# Antibody substitutions against Rpo4

The target is DNA-directed RNA polymerase subunit Rpo4, from the TACK group: MPKKIVECKEATISAVKEFLEKLKESVELSPMQRVTLDYASKLAKLPSEKAEALVSKLVEEFKLSRFTAVQIANILPQTIEELRTLLVVEGRIFLTSELEKMLSIIKEFSE

The starting antibody Fv, with heavy (H:) and light (L:) chains each numbered sequentially: VH: QVQLVQSGAEVKKPGASVKVSCKASGYTYTYYAIHWVRQAPGQGLEWMGRIKFDNGDTKYAPRLQDRVTMTRDTSTSTVYMELSSLRSEDTAVYYCARTGLDLRIYWGQGTTVTVSS VL: DVVMTQSPLSLPVTLGQPASISCKSSQSYLHSDGLASLNWFQQRPGQSPRRLIYWTKFRVSGVPDRFSGSGSGTDFTLKISRVEAEDVGVYYCMQSIQGLYTFGQGTRLEIK

Co-folded model of the target and the binder:
């Protein structure tokens, strides 16, 4: 019986990594799942729980879309310019003070 | 809630070494760094170093780097700080600490190390 | 080696009045966008320290808004707009530079 899609949400790279690592304990991964795990293992920067906390904080504090907050958590921009690039899809202007606070939070989670 | 539980008080003679443990308890969650900070009686705070739990990567304060070693045991969720060639000025309370997801700092209860002849 | 110098070292304040604590770094260390990783900690008598401010000016969640941080370059300030009895303790600045952390010597705040 095919699975029914109930809800679809953006996931951090580290959430995908940890999910596939846990799944691997009980089943043999498909070729596509193995490629995905390899990709996620190379690119993940934060543990999944920490990445999700960062996503939640960015959405709550700055009213970002989840898509943008997940991209920020995946990439961990270290400069205002990198951060601006990720914010383009939000379609609004951010004050310099907002960008500075956003970046300071990102840098705290990066340690 | 994460709790950091440190090993008990130690009394040492000059020239000896001390090894203090710091065990994370409560929630098990993802990778973090554990910092060590000490405070001599009536004195200020001194950062000693930190260890990243997932890979064991360390950074030490330059003044202590010749005498301090930090290690971790992933199977027990425990980090260790060892300070060698103890002197009387190493008498202090030794704290482990980490940054929480709320950006607060969470501290162990402290371990008193007394160095006396 | 970075040295963090606080002044004053002892700060008696009348309840309800403002307080200001200075912290000076021996080196100016700005990250790529001009932000300084400068923190303020409060240590109440008999307690472990608590972080009040991160990255020069941002309050940690749960810290009252009477606390504010400012500064740039080598000069940083913690202000308390109206001192309350619970604010008694020792305040430390701490700077992170290239993964190394340095505390100031502390400022003891007391109520007159």
């Amino acid at each position: 019986m095919p699975k029914k899609i109930v809800e679809c949400k953006e996931a951090t790279i580290s959430a995908v990594k940890e999910f596939l690592e846990k799944l691997k304990e009980s089943v043999e991964l498909s070729p596509m799942q193995r490629v995905t795990l390899d990709y996620a293992s190379k690119l993940a920067k934060l543990p999944s729980e920490k990445a999700e906390a960062l996503v939640s904080k960015l959405v709550e504090e700055f009213k970002l879309s989840r898509f943008t907050a997940v991209q920020i958590a995946n990439i961990l921009p270290q400069t205002i310019e990198e951060l601006r690039t990720l914010l383009v899809v939000e379609g609004r202007i951010f004050l310099t003070s907002e960008l500075e606070k956003m970046l300071s939070i990102i840098k705290e989670f990066s340690e | 809630q994460v709790q950091l539980v440190q090993s008990g008080a130690e009394v040492k003679k000059p020239g000896a070494s001390v090894k203090v443990s710091c065990k994370a308890s409560g929630y098990t969650y993802t990778y973090y760094a554990i910092h060590w900070v000490r405070q001599a009686p009536g004195q200020g705070l001194e950062w000693m170093g930190r260890i990243k739990f997932d890979n064991g990567d360390t950074k030490y304060a330059p003044r202590l780097q010749d005498r301090v070693t930090m290690t971790r045991d992933t199977s027990t969720s425990t980090v260790y700080m060892e300070l060698s060639s103890l002197r009387s000025e190493d008498t202090a309370v030794y704290y482990c600490a980490r940054t929480g997801l709320d950006l607060r700092i969470y501290w162990g209860q402290g371990t008193t190390v007394t160095v006396s002849s | 080696d970075v040295v963090m110098t606080q002044s004053p070292l002892s700060l008696p304040v009348t309840l309800g009045q403002p307080a200001s604590i200075s912290c000076k770094s021996s080196q100016s260390y700005l990250h790529s966008d001009g932000l300084a990783s400068l923190n303020w900690f409060q240590q109440r008598p008999g307690q472990s320290p608590r972080r009040l401010i991160y990255w020069t000016k941002f309050r940690v969640s749960g810290v009252p808004d009477r606390f504010s941080g400012s500064g740039s370059g080598t000069d940083f300030t913690l202000k308390i707009s109206r001192v309350e009895a619970e604010d008694v303790g020792v305040y430390y600045c701490m700077q992170s530079i290239q993964g190394l952390y340095t505390f100031g010597q502390g400022t003891r705040l007391e109520i007159k």

All structures and outcomes here are inferred from computer predictions, and none is measured.

## The surface around target Ser104 and Glu108

Q: H:L103W, L:S32H and L:W55D would impair predicted recognition of the target. True?

A: True, severely. In the starting design, H:Leu103 rests against target Glu108 and Phe109, and L:Ser32 hydrogen-bonds to the backbone of target Gln78. L:Trp55 covers target Ser104, Lys107 and Glu108, hydrogen-bonding to that glutamate, which might repel an aspartate. The variant cannot be placed reliably, and the start remains the incumbent.

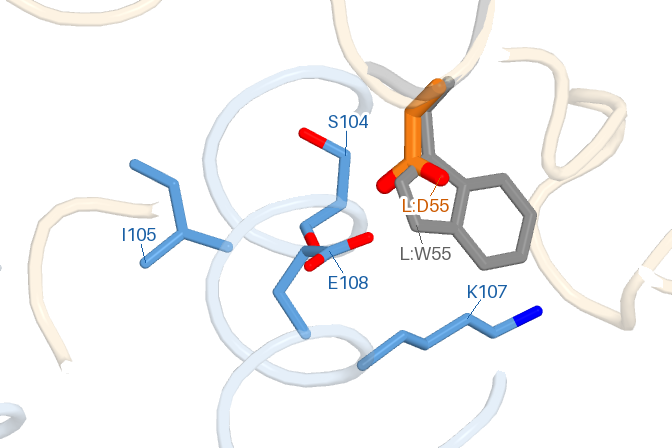
L:W55D, overlaid on the earlier pose near target Ser104, Lys107 and Glu108, with the old side chain gray, the new one orange and target residues blue. Here and below, any dashes link polar atoms that lie close in one sampled model; only those that persist from model to model count as bonds in the text.

Q: Do L:L35F, L:N39D and L:Y54L improve predicted binding?

A: No, they make it far worse, with no dependable pose. In the incumbent, L:Leu35 meets target Glu100, L:Asn39 grazes target Glu108, and L:Tyr54 lies against target Ser104 and Glu108. Added negative charge or the missing tyrosine ring could be responsible.

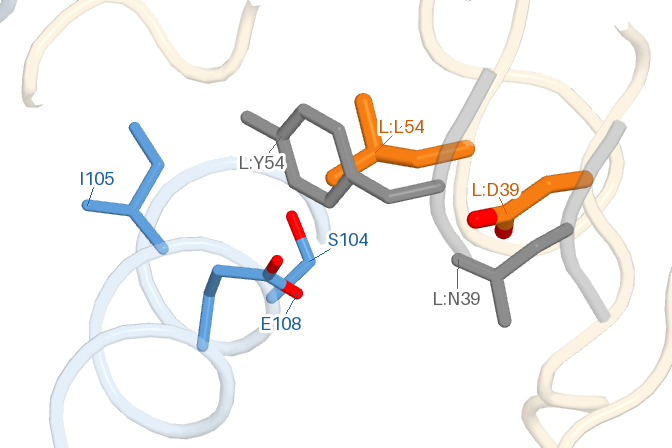
L:Y54L and L:N39D near target Ser104, Ile105 and Glu108.

Q: Suppose someone swaps in H:Y29L and L:F58Y. Is that a predicted upgrade?

A: No, a large downgrade that leaves the docking uncertain. H:Tyr29 normally touches target Glu49, while L:Phe58 lies across target Glu100, Lys101 and Ser104, where an extra hydroxyl may fit poorly.

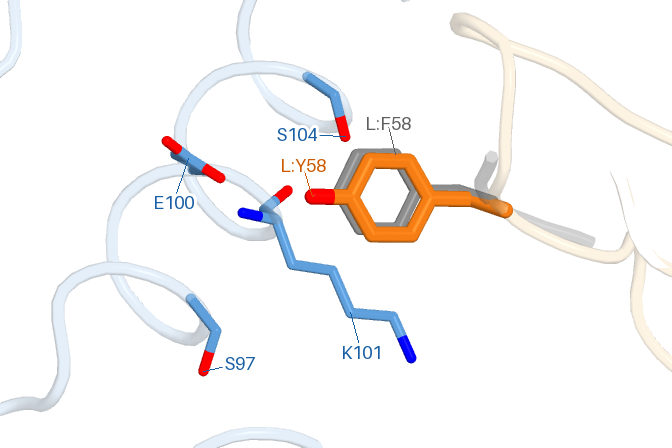
L:F58Y near target Glu100, Lys101 and Ser104.

## The first loop of each chain

Q: H:Y29F and L:Y29F would impair predicted recognition. True?

A: Not true; it stays steady, and the incumbent stands. H:Phe29 still touches target Glu49, suggesting the hydroxyl is dispensable, and L:29 has no stable contact either way. Target Phe109 trades H:Leu103 for H:Leu101, and L:Tyr54 leaves target Glu108.

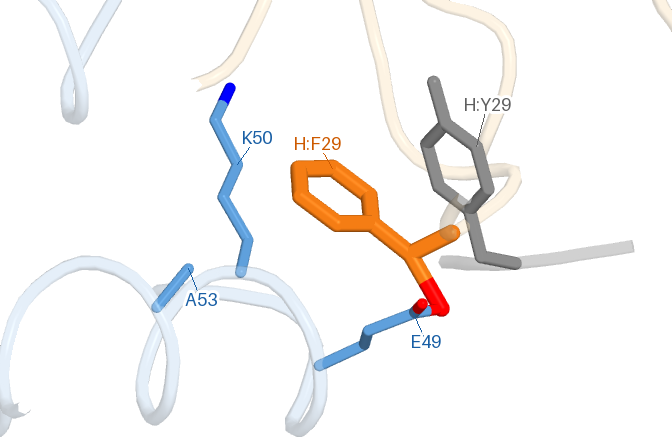
H:Y29F near target Glu49, Lys50 and Ala53.

Q: Do L:H31D and L:S37Y improve predicted binding?

A: No, they are roughly neutral and are not kept. L:Asp31 forms a salt bridge with target Lys107, which the histidine only brushes, and L:Tyr37 gains a hydrogen bond to target Glu108. L:Trp55 loses its own bond to that glutamate, perhaps offsetting the gains.

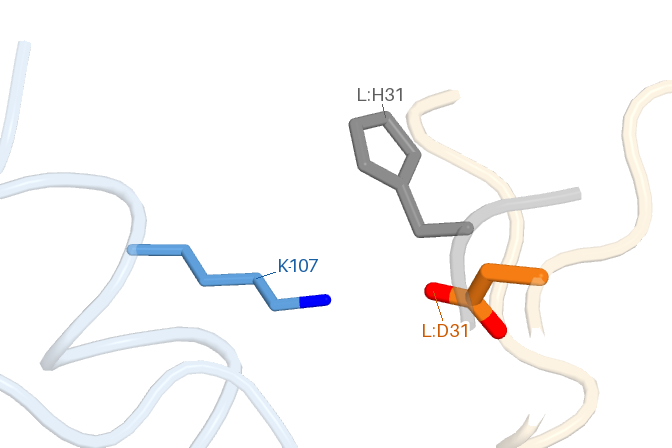
L:H31D near target Lys107.

## Heavy-chain loops and light-chain aromatics

Q: Suppose H:L101Q and L:Y54M go in. Is that an upgrade for predicted binding?

A: No, a downgrade, without a trustworthy pose. The incumbent's H:Leu101 nestles against target Lys50 and Ala53, whose hydrocarbon portions may suit leucine better than polar glutamine. Methionine also removes the ring beside target Ser104 and Glu108.

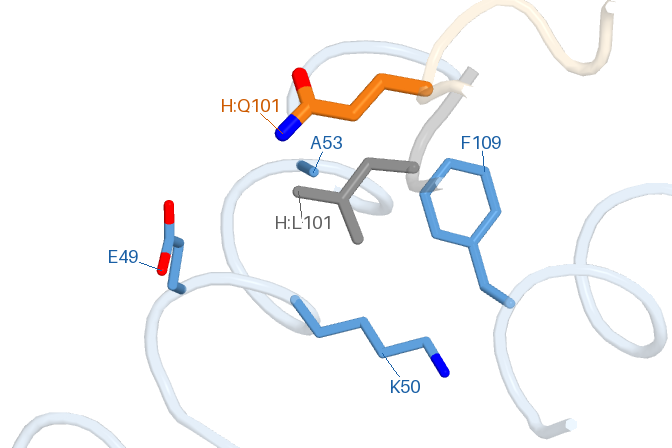
H:L101Q near target Lys50, Ala53 and Phe109.

Q: H:R50Y and L:F58Y would impair modelled recognition. True?

A: True, greatly, and no clear pose emerges. H:Arg50 has no lasting target contact, whereas L:Phe58 covers target Glu100, Lys101 and Ser104. This second setback involving L:F58Y casts suspicion on the hydroxyl, though neither trial isolates it.

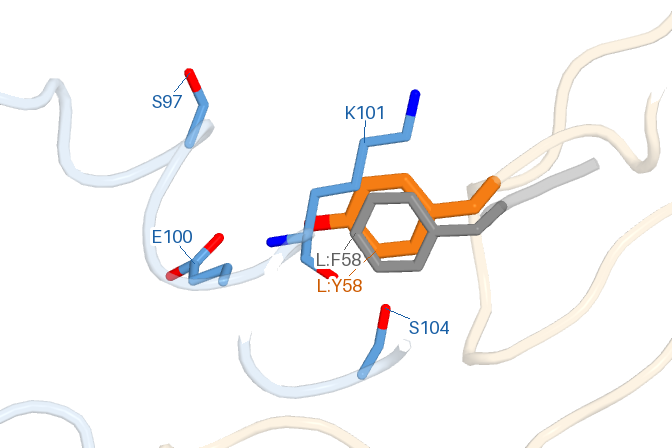
L:F58Y near target Ser97, Glu100, Lys101 and Ser104.

Q: Do H:Y31H and H:L103H improve computed binding?

A: No, it becomes much worse, and the placement is unresolved. Beforehand, H:Tyr31 leans on target Pro47, and H:Leu103 on target Glu108 and Phe109. Histidine may be too polar a partner for the proline and phenylalanine rings.

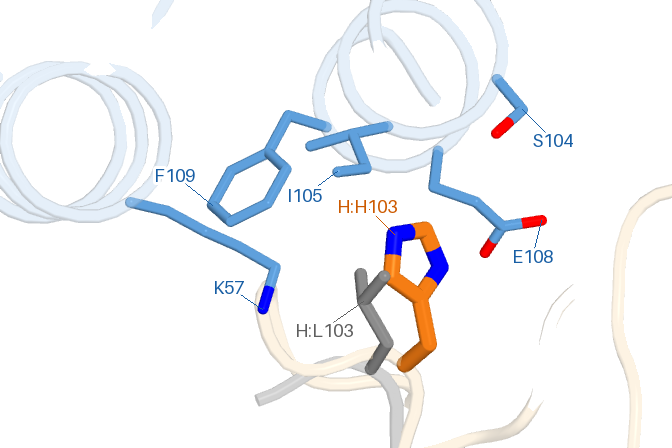
H:L103H, overlaid on the earlier pose near target Glu108 and Phe109.

Q: Suppose someone introduces H:Y32L and L:Y101N. Is that a predicted upgrade?

A: Yes, an upgrade, and this becomes the incumbent. H:32 has no steady target contact before or after, and L:101 gives up a faint touch on target Glu111. H:Tyr31 gains target Glu49 and Lys50 as H:Tyr29 releases that glutamate. The effect may be indirect; the contacts do not clearly explain it.

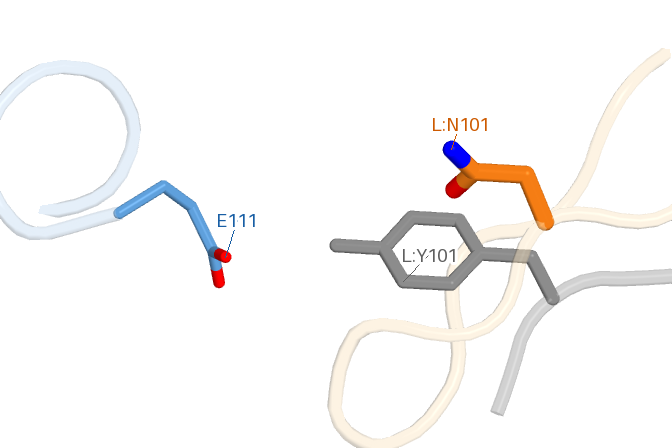
L:Y101N near target Glu111.

Q: H:Y31Q and L:F58D would impair predicted recognition. True?

A: True, sharply, with no reliable docking. Glutamine removes the ring lying on target Pro47, Glu49 and Lys50. Aspartate replaces another ring with a negative charge, probably unwelcome beside target Glu100.

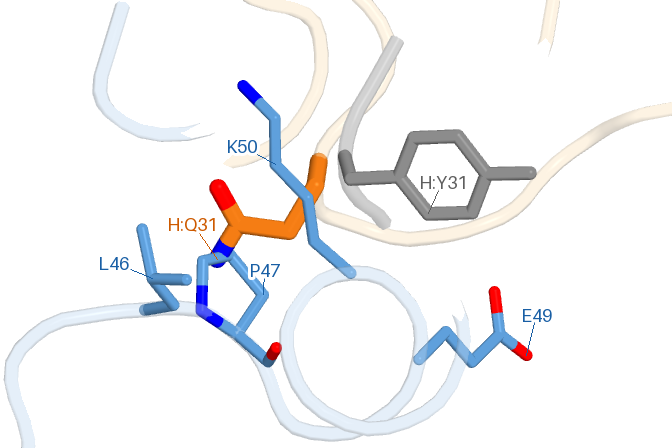
H:Y31Q, overlaid on the earlier pose near target Pro47, Glu49 and Lys50.

Q: Do H:T30N, L:Y54K and L:W55Y improve modelled binding?

A: No, they make it far worse. In the incumbent, H:Thr30 hydrogen-bonds to target Glu49, L:Tyr54 touches target Ser104, and L:Trp55 covers and bonds to target Glu108. Without a credible new pose, it is unclear which change matters.

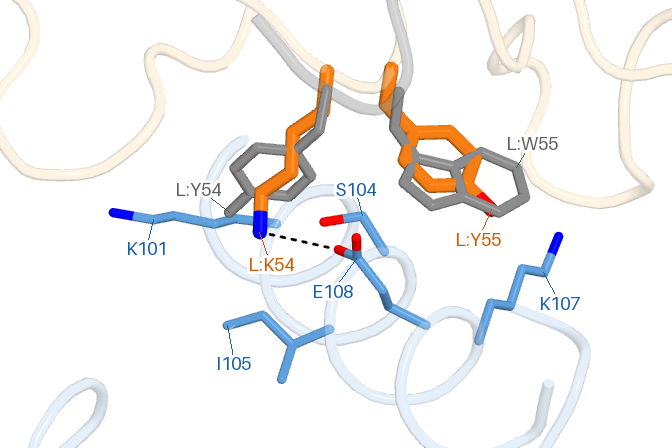
L:W55Y and L:Y54K near target Ser104, Lys107 and Glu108.

Q: Suppose L:D33Y, L:W55N and L:F58Q go in together. Is that a predicted upgrade?

A: No, a steep downgrade with no settled pose. Tyrosine adds bulk where L:Asp33 meets target Ile80. Smaller polar amides replace the rings lining the target helix from Glu100 to Glu108, plausibly sacrificing broad packing.

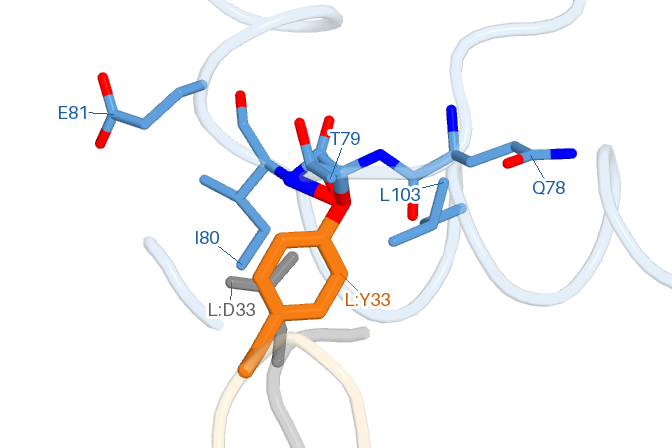
L:D33Y near target Gln78, Ile80 and Leu103.

## The target's acidic C-terminus and neighboring surfaces

Q: H:T99R, L:S37D and L:N101R would impair predicted recognition. True?

A: Not true; it improves, and all three join the incumbent. Where H:Thr99 only skims target Glu108, arginine lies against it, hydrogen-bonds to its backbone, and forms salt bridges with it and target Glu111. L:Arg101 also pairs with target Glu111, which the asparagine does not engage. These long, positive side chains probably outweigh the like charge that L:Asp37 brings near both glutamates.

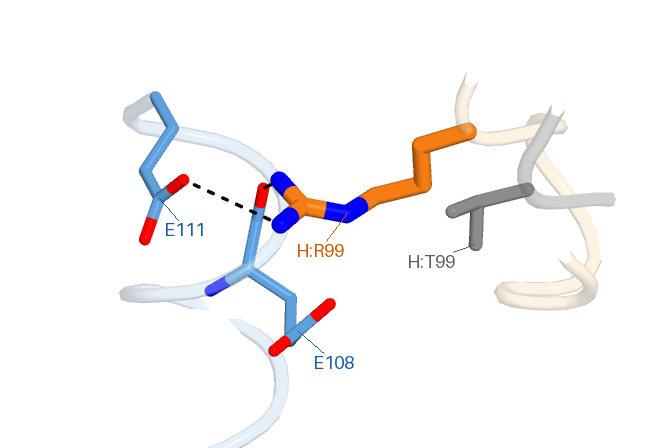
H:T99R near target Glu108 and Glu111.

Q: Do L:L35I and L:Y54L improve predicted binding?

A: No, they make it much worse. L:Ile35 preserves the contact with target Glu100. L:Leu54 keeps target Glu108 but loses target Ile105, and L:Trp55 no longer lies against that glutamate. The lost ring looks the likelier cause.

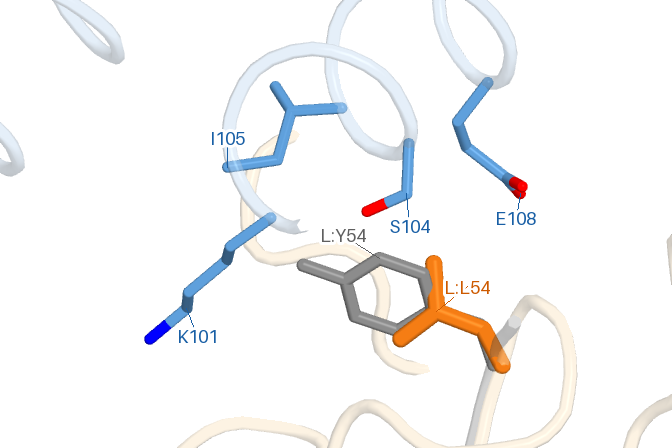
L:Y54L near target Ser104, Ile105 and Glu108.

Q: Suppose someone swaps in H:Y31W and H:A33I. Is that an upgrade for modelled binding?

A: Yes, an upgrade, and both are carried forward. H:Trp31 meets target Pro47 and Lys50 as tyrosine does, perhaps covering them more fully. H:Ile33 just reaches target Glu111, unlike alanine. Either substitution could supply the gain.

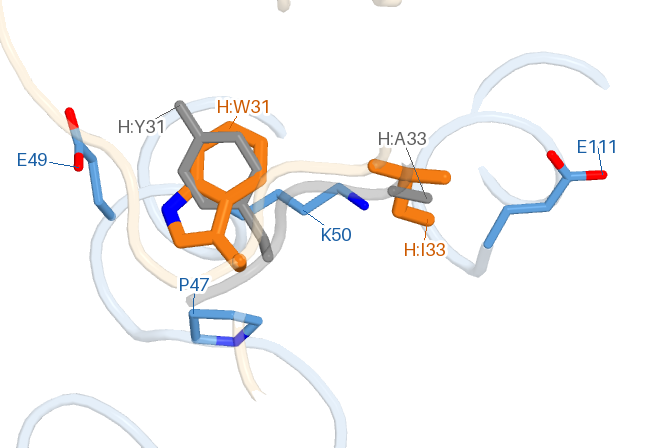
H:Y31W and H:A33I with target Pro47, Lys50 and Glu111.

Q: L:L35I and L:W55Y would impair predicted recognition. True?

A: Not true; it holds steady, and the incumbent stays. L:Ile35 retains target Glu100, and L:Tyr55 covers target Ser104, Lys107 and Glu108 without tryptophan's hydrogen bond, suggesting that the ring matters more. Elsewhere, H:Leu101 gains target Glu49, H:Arg99 loses its bridge to target Glu111, and L:Ser32 releases target Gln78 and Thr79.

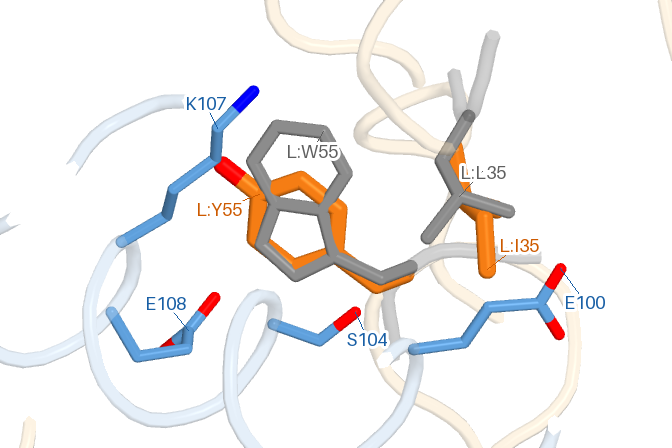
L:W55Y and L:L35I near target Glu100, Ser104, Lys107 and Glu108.

Q: Do H:L103K and L:D33S improve computed binding?

A: No, they make it far worse. H:Lys103 gains a salt bridge to target Glu108 but forfeits leucine's packing there and on target Phe109. L:Ser33 keeps target Leu103 while losing target Ile80 and the bridge to target Lys107. H:Trp31 also leaves target Pro47. The new charge pair apparently cannot repay these losses.

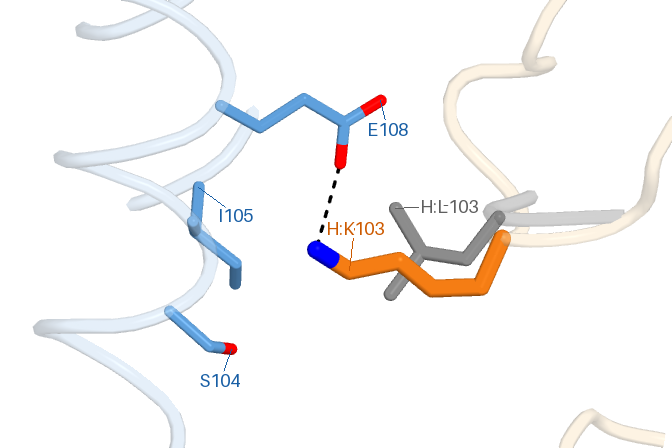
H:L103K near target Ser104, Ile105 and Glu108, with the old binder overlaid on the new pose.

## The whole interface

The best design carries H:Y31W, H:Y32L, H:A33I, H:T99R, L:S37D and L:Y101R, and is predicted to bind far better than the start: VH: QVQLVQSGAEVKKPGASVKVSCKASGYTYTWLIIHWVRQAPGQGLEWMGRIKFDNGDTKYAPRLQDRVTMTRDTSTSTVYMELSSLRSEDTAVYYCARRGLDLRIYWGQGTTVTVSS VL: DVVMTQSPLSLPVTLGQPASISCKSSQSYLHSDGLADLNWFQQRPGQSPRRLIYWTKFRVSGVPDRFSGSGSGTDFTLKISRVEAEDVGVYYCMQSIQGLRTFGQGTRLEIK

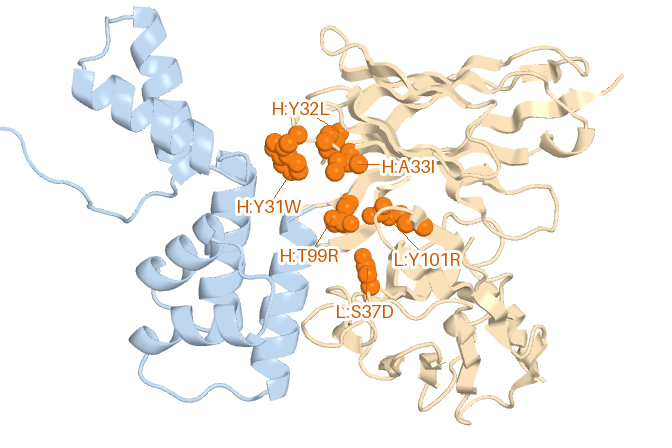
The final complex, with the target pale blue, the binder pale orange and side chains that differ from the start as orange spheres.

The predictions favor aromatic rings at L:54, L:55 and L:58 along the target helix from Glu100 to Glu108: tyrosine, tryptophan or tyrosine, and phenylalanine, respectively. They also favor a large ring at H:31 over target Pro47 and Lys50, and leucines at H:101 and H:103 around target Ala53 and Phe109. Arginines at H:99 and L:101 complement target Glu108 and Glu111, while L:Asp33 pairs with target Lys107.

Because substitutions come in groups, each preference is an inference. The predictions argue against trading these rings or leucines for polar or charged side chains, and against giving up established packing for an extra salt bridge.